The target is an alpha-D-phosphohexomutase C-terminal domain-containing protein from Eubacteriales.

Target sequence: MTEVILEKKQPLSKLAEPVHIYPQVLENIRVKDKRAAREDADAQNAICQVEQKLGKEGRILVRESGTEPVMRVMVETVDPAICREYVDQVISIIIAKGHPEVL

Starting nanobody, numbered sequentially along the chain: QVQLQESGGGLVQAGGSLRLSCAASERTFSIILVGWFRQGPGKEREFAAAIFARTGFSYYADSVKGRFTISRDNDKNTVYLQMNSLKPDDTAVYYCAAVVKRRGYSPSYGWFDLYWGQGTQVTVSS

Here is the predicted structure of the unmutated complex.
Amino acid sequence: MTEVILEKKQPLSKLAEPVHIYPQVLENIRVKDKRAAREDADAQNAICQVEQKLGKEGRILVRESGTEPVMRVMVETVDPAICREYVDQVISIIIAKGHPEVL
Amino acid sequence: QVQLQESGGGLVQAGGSLRLSCAASERTFSIILVGWFRQGPGKEREFAAAIFARTGFSYYADSVKGRFTISRDNDKNTVYLQMNSLKPDDTAVYYCAAVVKRRGYSPSYGWFDLYWGQGTQVTVSS
């Protein structure tokens, strides 16, 4: 599980401040070769473009499972529709490059 | 099922231009990305360009950046690949592909399907 929920210790008056957890979308995708998928130049470029579009308003995390041939793609930003869009963009490139396992 | 029909291939001299089309047989509401791949003689199929259905954001392989432009016409369910400044090395069968999000619930790594067209030949002579 790659979802991160940080413990919050704040007064009631601070609950409306921007330190609240942003929406996030996470997708897992099983791949033939984790290293090949991570090092794919087109996938790396897609991730970089998402990072640039997010700027300070969010983040993207792409990492492999330590024990399974799975890549995890997570986007966190202010709008859940944007999270979904950017996750789908990165996943779609990984799929198009032929990295997923055959079902 | 999504069916993809490519057209627009042919013979062209180096430096020339061609415009490929990829028409989807149905209005599929789950198409995430439409892309073009190519396979030259004796080579593996390689990525050329893609466009995201929702945003229109486009992405290109380094080998075609600045020469190829991908675009879409949502009214016709058609994606275009404008190929300019063609080189003999661009000779290939060009395949349209669509990444489609499966309807309903799926296993995490099986949430997407990939569909291919039959291909259209592009031959660039010197």

All structures and outcomes here are computational predictions, with no experimental testing behind them.

The first candidate pairs p.Tyr59Asn in CDR2 with p.Lys101Glu in CDR3. Tyr59 hydrogen-bonds to the backbone of the target's Asp42 and lies against its Asn45, Gln49 and Ile93, while Lys101 sits near the like-charged target residue Arg84. Predicted binding is essentially unchanged, so neither mutation is kept. Asn59 hydrogen-bonds to Gln49, and Glu101 has no steady partner. Relief from repulsion may offset the lost ring.

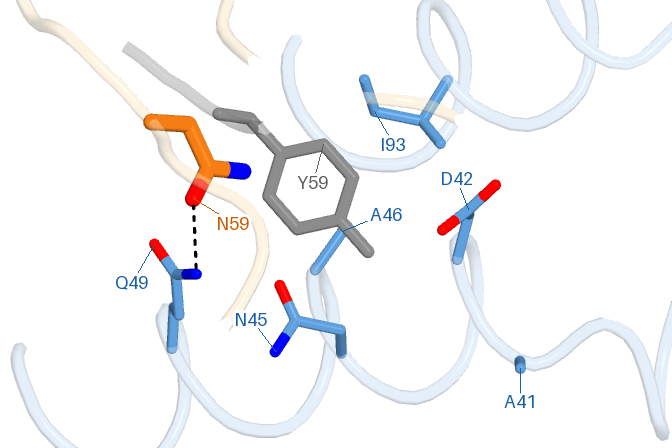
Position 59 in p.Tyr59Asn near Asp42, Asn45, Gln49 and Ile93, with the old side chain gray, the new one orange and target residues blue. Each close-up shows one of several predicted models, with close polar atoms joined by dashes; only those that persist from model to model count as bonds in the text.

Next come p.Leu33Ile in CDR1 and p.Thr55Val in CDR2. Leu33 touches the target's Ser92, and Thr55 hydrogen-bonds to its Glu85. This candidate is expected to bind about as well as the start, which stays the running best. Ile33 adds the target's Ile93 and Ala96, and the nanobody's Lys101 gains a salt bridge to Asp88, but valine cannot make the hydrogen bond, perhaps cancelling those gains.

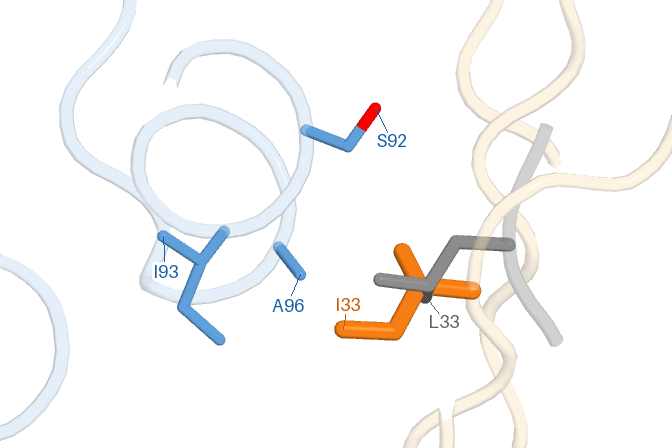
p.Leu33Ile beside the target's Ser92, Ile93 and Ala96.

With p.Tyr59Lys and p.Arg102Met, the nanobody gives up that well-connected tyrosine and a CDR3 arginine that grazes the target's Leu103. The pair is predicted to weaken binding greatly. No reliable bound arrangement emerges. Since asparagine was tolerated at 59, lysine's charge or the loss of Arg102 may matter more than the missing ring.

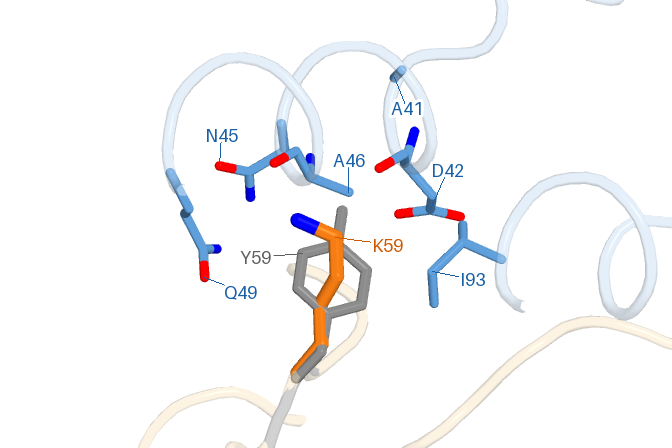
p.Tyr59Lys, overlaid on the earlier pose, near the target's Asp42, Asn45, Gln49 and Ile93.

On its own, p.Lys101Arg changes the positive side chain beside the target's Arg84. The result is a better predicted binder and becomes the running best. Arg101 is still near Arg84 but forms salt bridges with the target's Glu27 and Asp88. Its broad guanidinium group probably spans these acids more easily than lysine's single amine.

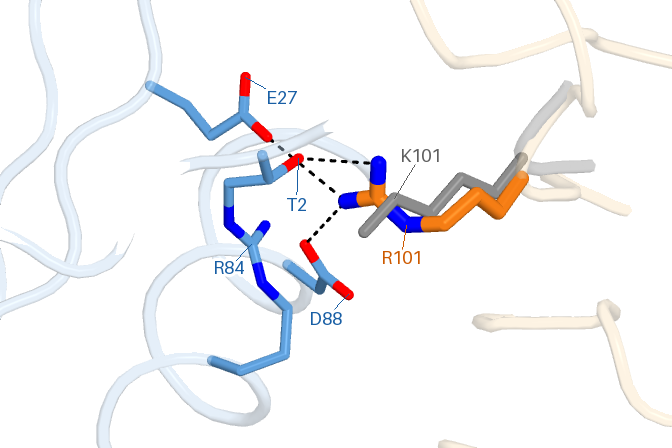
p.Lys101Arg among the target's Glu27, Arg84 and Asp88.

The mutations p.Ala50Val and p.Ser108Leu enlarge a CDR2 residue with no steady target contact and a CDR3 residue that skims the target's Pro100, Glu101 and Leu103. Together they are predicted to weaken binding. Val50 reaches the target's Ile93 and Leu108 its Val102, so the new hydrophobic contacts do not explain the decline.

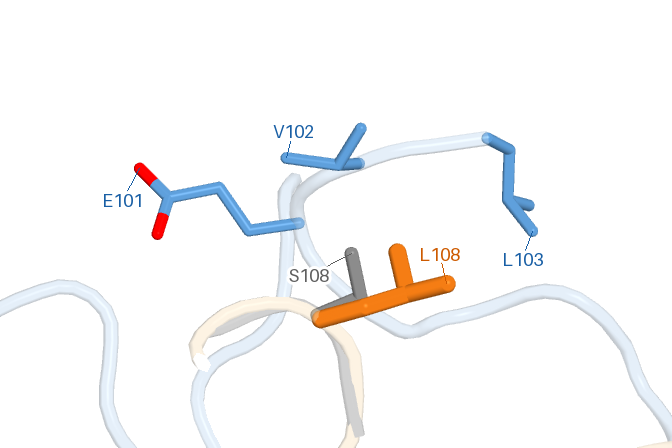
p.Ser108Leu near the target's Glu101, Val102 and Leu103.

In CDR1, p.Ile32Tyr and p.Leu33Thr replace residues resting on a target helix, Ile32 at Asp88 and Leu33 at Ser92 and Ile93. A much weaker binder is expected, and the complex cannot be modelled with confidence. Tyrosine may be too bulky here, or threonine too short and polar.

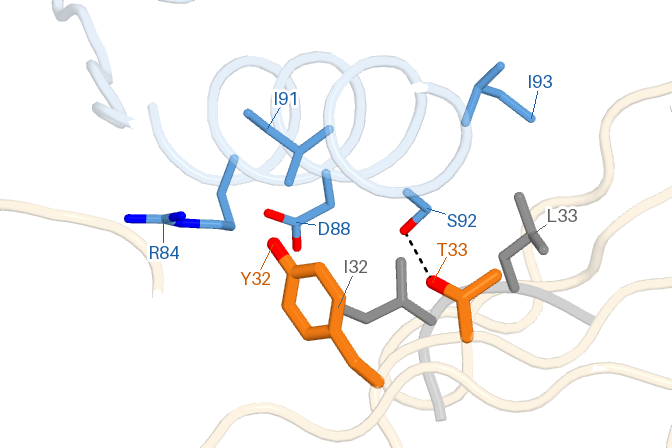
p.Ile32Tyr and p.Leu33Thr by the target's Asp88, Ser92 and Ile93.

Another candidate combines p.Val99His and p.Arg101Asn in CDR3. Val99 sits against the target's Ser92 and Ile95, and Arg101 bridges its Glu27 and Asp88. This is a far poorer predicted binder, without a dependable pose. Asparagine cannot form salt bridges, and histidine may crowd the helix, but their effects cannot be separated.

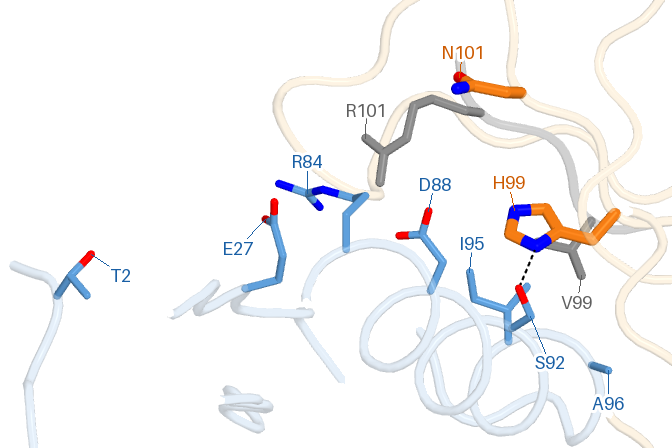
p.Val99His and p.Arg101Asn with the target's Glu27, Asp88, Ser92 and Ile95.

Then come p.Thr55Asn and p.Gly110Asn. Thr55 now only brushes the target's Glu85 and Gln89, and Gly110 in CDR3 has no stable contact. The pair is predicted to strengthen binding, and both mutations carry forward. Asn55 hydrogen-bonds to Gln89. Asn110 finds no partner, but the nanobody's neighbouring Trp111 gains the target's Ile91 and Ile95, and Phe112 gains Pro100, although some contacts elsewhere fade. Either the hydrogen bond or a resettled loop could be responsible.

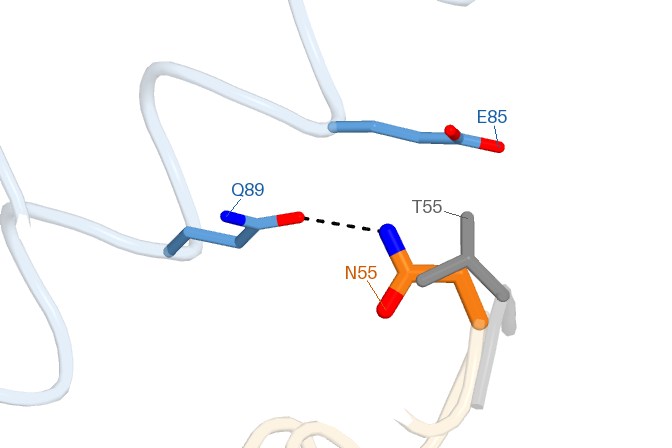
p.Thr55Asn next to the target's Glu85 and Gln89.

In CDR2, p.Phe52Glu and p.Asn55Ser alter a ring lying on the target's Asp88 and Gln89 and the asparagine bonded to Gln89. The candidate is expected to be a weaker binder. Ser55 hydrogen-bonds to the target's Glu85 instead, while Glu52 keeps only Gln89 and brings a negative charge near Glu85, a likely source of repulsion.

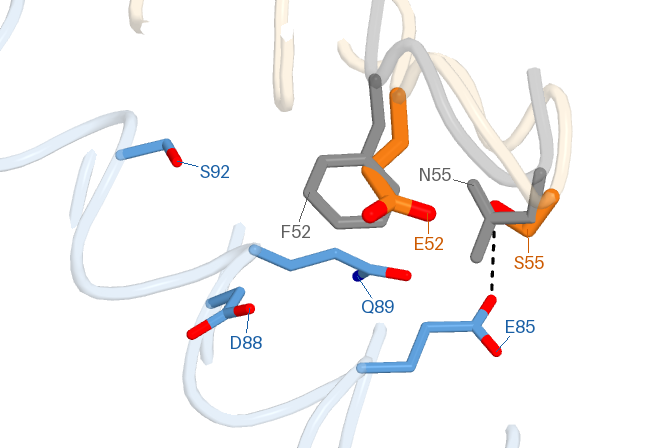
p.Phe52Glu and p.Asn55Ser facing the target's Glu85, Asp88 and Gln89.

The same ring changes in p.Phe52Tyr, joined by p.Phe112Ser at a CDR3 residue touching the target's Ile29, Ile95 and Pro100. Predicted binding weakens. Tyr52 retains Gln89 but loses Asp88, and Ser112 scarcely reaches Ile95. Despite new contacts elsewhere, uncovering that hydrophobic patch is a plausible cost.

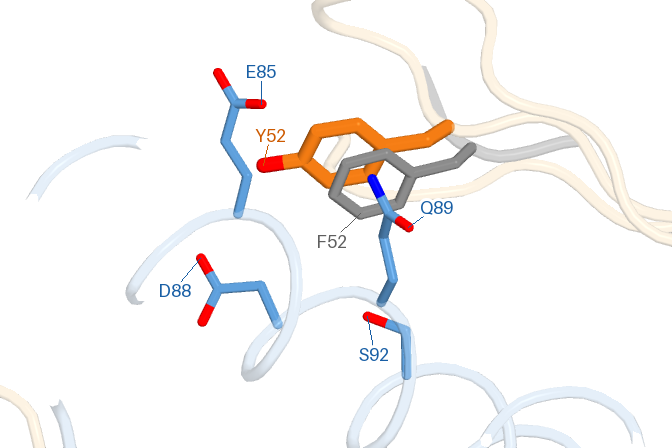
p.Phe52Tyr alongside the target's Asp88 and Gln89.

With p.Phe52Gln and p.Val99Ser, polar residues replace Phe52, over the target's Asp88 and Gln89, and Val99, against its Ser92, Ile95 and Ala96. This is predicted to weaken binding sharply. No trustworthy pose remains, possibly because too much nonpolar contact with one helix disappears at once.

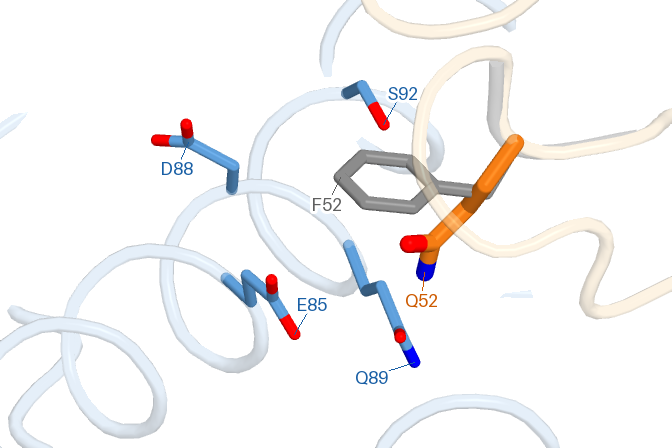
p.Phe52Gln, placed on the earlier pose, near the target's Asp88 and Gln89.

The following candidate carries p.Ile32Leu and p.Phe57Ile. Ile32 contacts the target's Asp88, and Phe57 in CDR2 leans on its Lys53 and Gln89. It is expected to be a stronger binder and takes over as the running best. Leu32 touches both Asp88 and the target's Ser92, whereas Ile57 makes only glancing contacts. Leucine's shape may suit the helix better, though neither mutation appears alone.

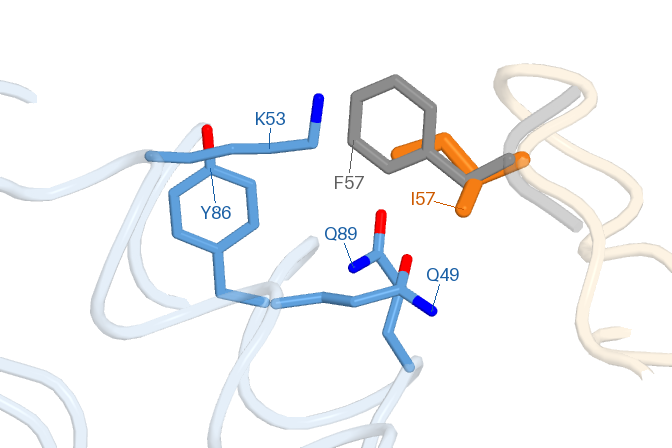
p.Phe57Ile near the target's Gln49, Lys53 and Gln89.

Back in CDR3, p.Pro107Ser and p.Ser108Gly change residues with no steady hold on the target. The outcome is a better predicted binder, and both are kept. Ser107 remains free and Gly108 just grazes the target's Asn28, so their own contacts explain little. A more flexible backbone may help the adjacent aromatic residues settle.

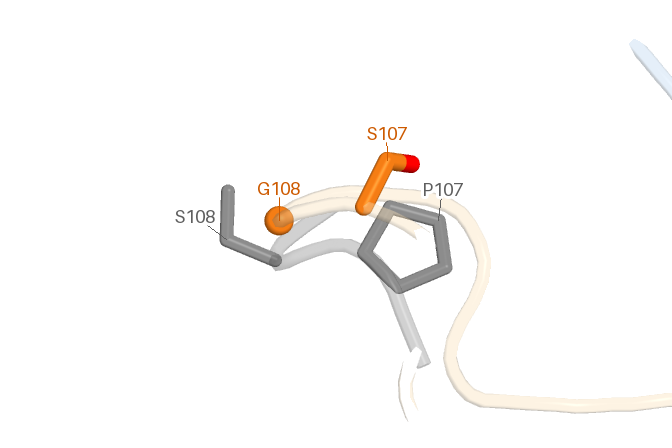
p.Pro107Ser and p.Ser108Gly, with no target residue close enough to show.

Next are p.Asn55Lys and p.Leu114Gly. Asn55 now hydrogen-bonds to the target's Glu85 and Gln89, and Leu114 in CDR3 rests on its Leu103. The candidate is expected to be a far weaker binder. Lys55 forms a salt bridge with Glu85, but Gly114 loses its contact and the pose shifts, taking framework residues Phe37 and Phe47 off the target's Ala96 and Asp42. The salt bridge apparently cannot compensate.

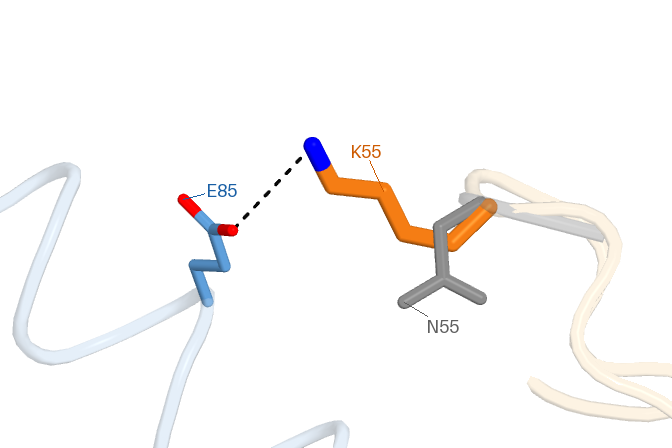
p.Asn55Lys by the target's Glu85, with the old binder overlaid on the new pose.

The single mutation p.Phe112Tyr adds a hydroxyl to a ring nestled among the target's Ile29, Ile95, Pro100 and Leu103. It is predicted to weaken binding substantially. Tyr112 touches the target's Ile91 and Ile95 instead, and the nanobody's Arg101 loses its bridge to Glu27. The hydroxyl probably fits poorly in this greasy site, displacing the ring and disturbing the loop.

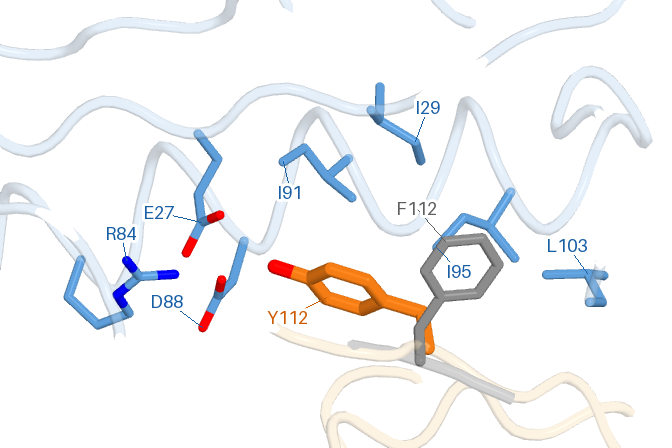
p.Phe112Tyr with the target's Ile29, Ile91, Ile95 and Leu103.

Another candidate joins p.Phe112Tyr, at that same hydrophobic site, to p.Tyr109Arg. Tyr109 in CDR3 covers the target's strand residues Asn28, Ile29, Arg30 and Val70 and hydrogen-bonds to its Glu68. A much poorer predicted binder results. Arg109 has no lasting contact, and Tyr112 hydrogen-bonds to the target's Arg84 and Asp88 without regaining Ile29 or Pro100. Since p.Phe112Tyr is so costly alone, the arginine's share is unclear.

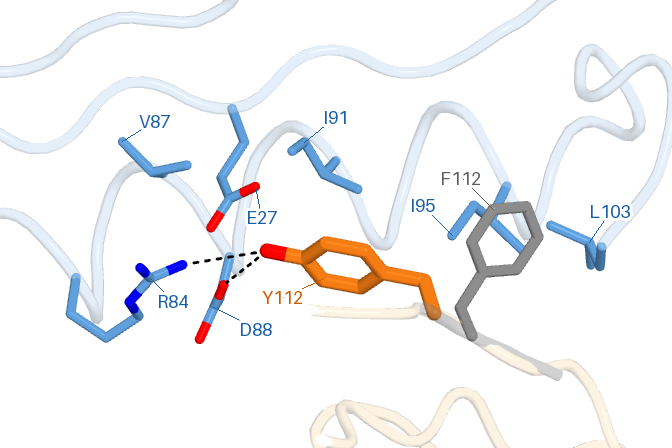
p.Phe112Tyr near the target's Arg84, Asp88, Ile91 and Ile95.

By itself, p.Phe52Ile swaps the ring over the target's Asp88 and Gln89 for a branched side chain. Binding is predicted to weaken. Like glutamate and tyrosine before it, isoleucine keeps Gln89 but loses Asp88, suggesting that phenylalanine's exact shape matters beyond its hydrophobicity.

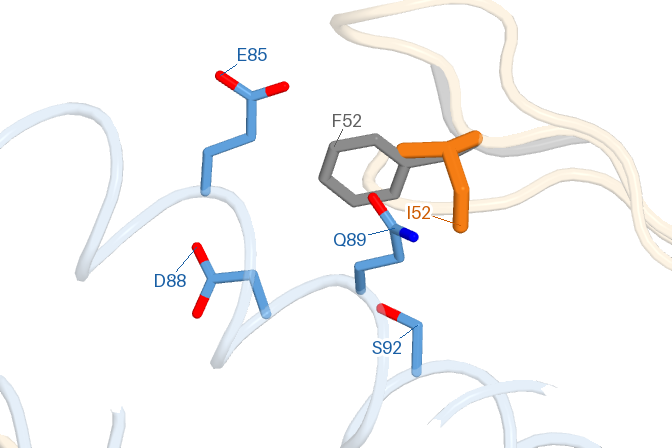
p.Phe52Ile beside the target's Asp88 and Gln89.

Combining p.Phe52Ile with p.Tyr109Arg removes both that ring and the tyrosine covering the target's strands. This candidate is expected to be a much weaker binder. Ile52 again holds only Gln89, Arg109 finds no partner, and Arg101 loses the target's Glu27, although the nanobody's Arg54 gains a salt bridge to Glu85. The decline exceeds that of p.Phe52Ile alone, implicating the loss of Tyr109.

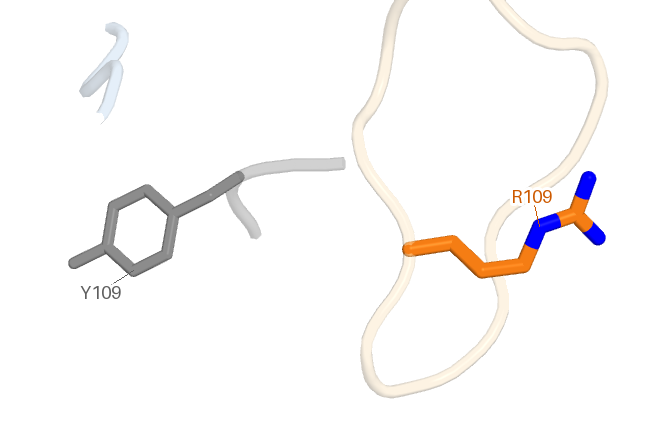
p.Tyr109Arg, with the old binder overlaid on the new pose and no target residue near enough to draw.

The mutation p.Trp111Lys replaces a CDR3 tryptophan that lies against the target's Glu27, Ile29, Ile91 and Ile95 and hydrogen-bonds to Glu27 and the Asn28 backbone. It yields a poorer predicted binder. Lys111 forms a salt bridge with Glu27, but the hydrophobic contacts vanish, and the nanobody's Tyr109 and Phe112 both lose Ile29. The indole probably supports the whole aromatic cluster.

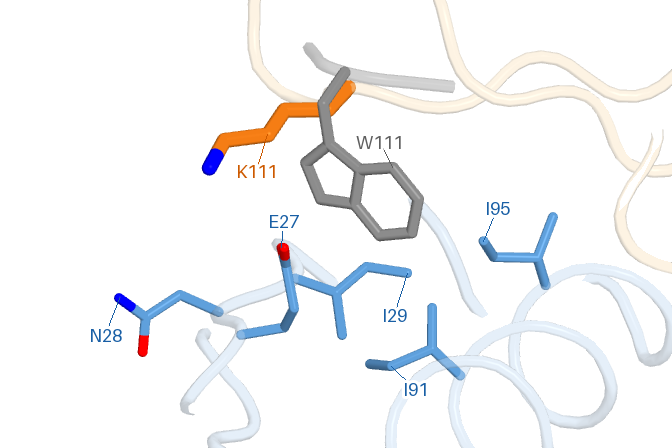
p.Trp111Lys among the target's Glu27, Asn28, Ile29, Ile91 and Ile95.

The best design overall carries p.Ile32Leu, p.Thr55Asn, p.Phe57Ile, p.Lys101Arg, p.Pro107Ser, p.Ser108Gly and p.Gly110Asn. It is a far better predicted binder than the start, with a confidently modelled interface.

Final sequence: QVQLQESGGGLVQAGGSLRLSCAASERTFSILLVGWFRQGPGKEREFAAAIFARNGISYYADSVKGRFTISRDNDKNTVYLQMNSLKPDDTAVYYCAAVVRRRGYSSGYNWFDLYWGQGTQVTVSS

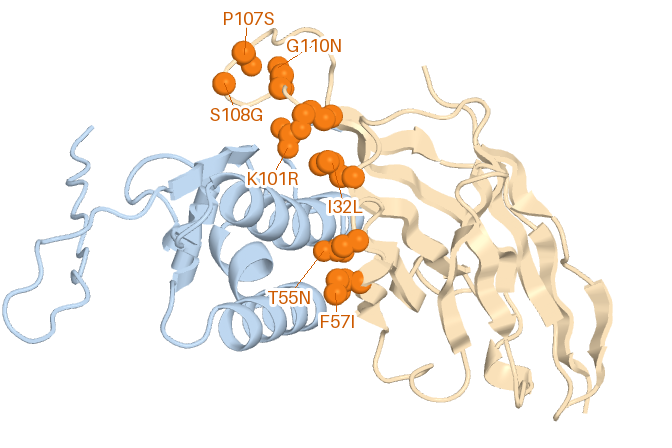
The final complex, with the target pale blue, the nanobody pale orange and the mutated side chains as orange spheres.

The predictions favor an aromatic CDR3 against this target: Tyr109 over the strands, and Trp111 and Phe112 on the hydrophobic surface around the target's Ile29 and Ile95. Arginine at 101 suits the target's Glu27 and Asp88. Along the target helix from Glu85 to Ala96, they favor phenylalanine at 52 and aliphatic side chains at 32, 33 and 99, with Asn55 supplying hydrogen bonds, though evidence for those last four positions comes from paired mutations. Serine and glycine together suit 107 and 108.

They disfavor adding a hydroxyl at 112, putting positive charges in place of the rings at 109 or 111, and bringing a negative charge to 52. In these models, a new salt bridge does not repay the loss of well-fitted hydrophobic contact.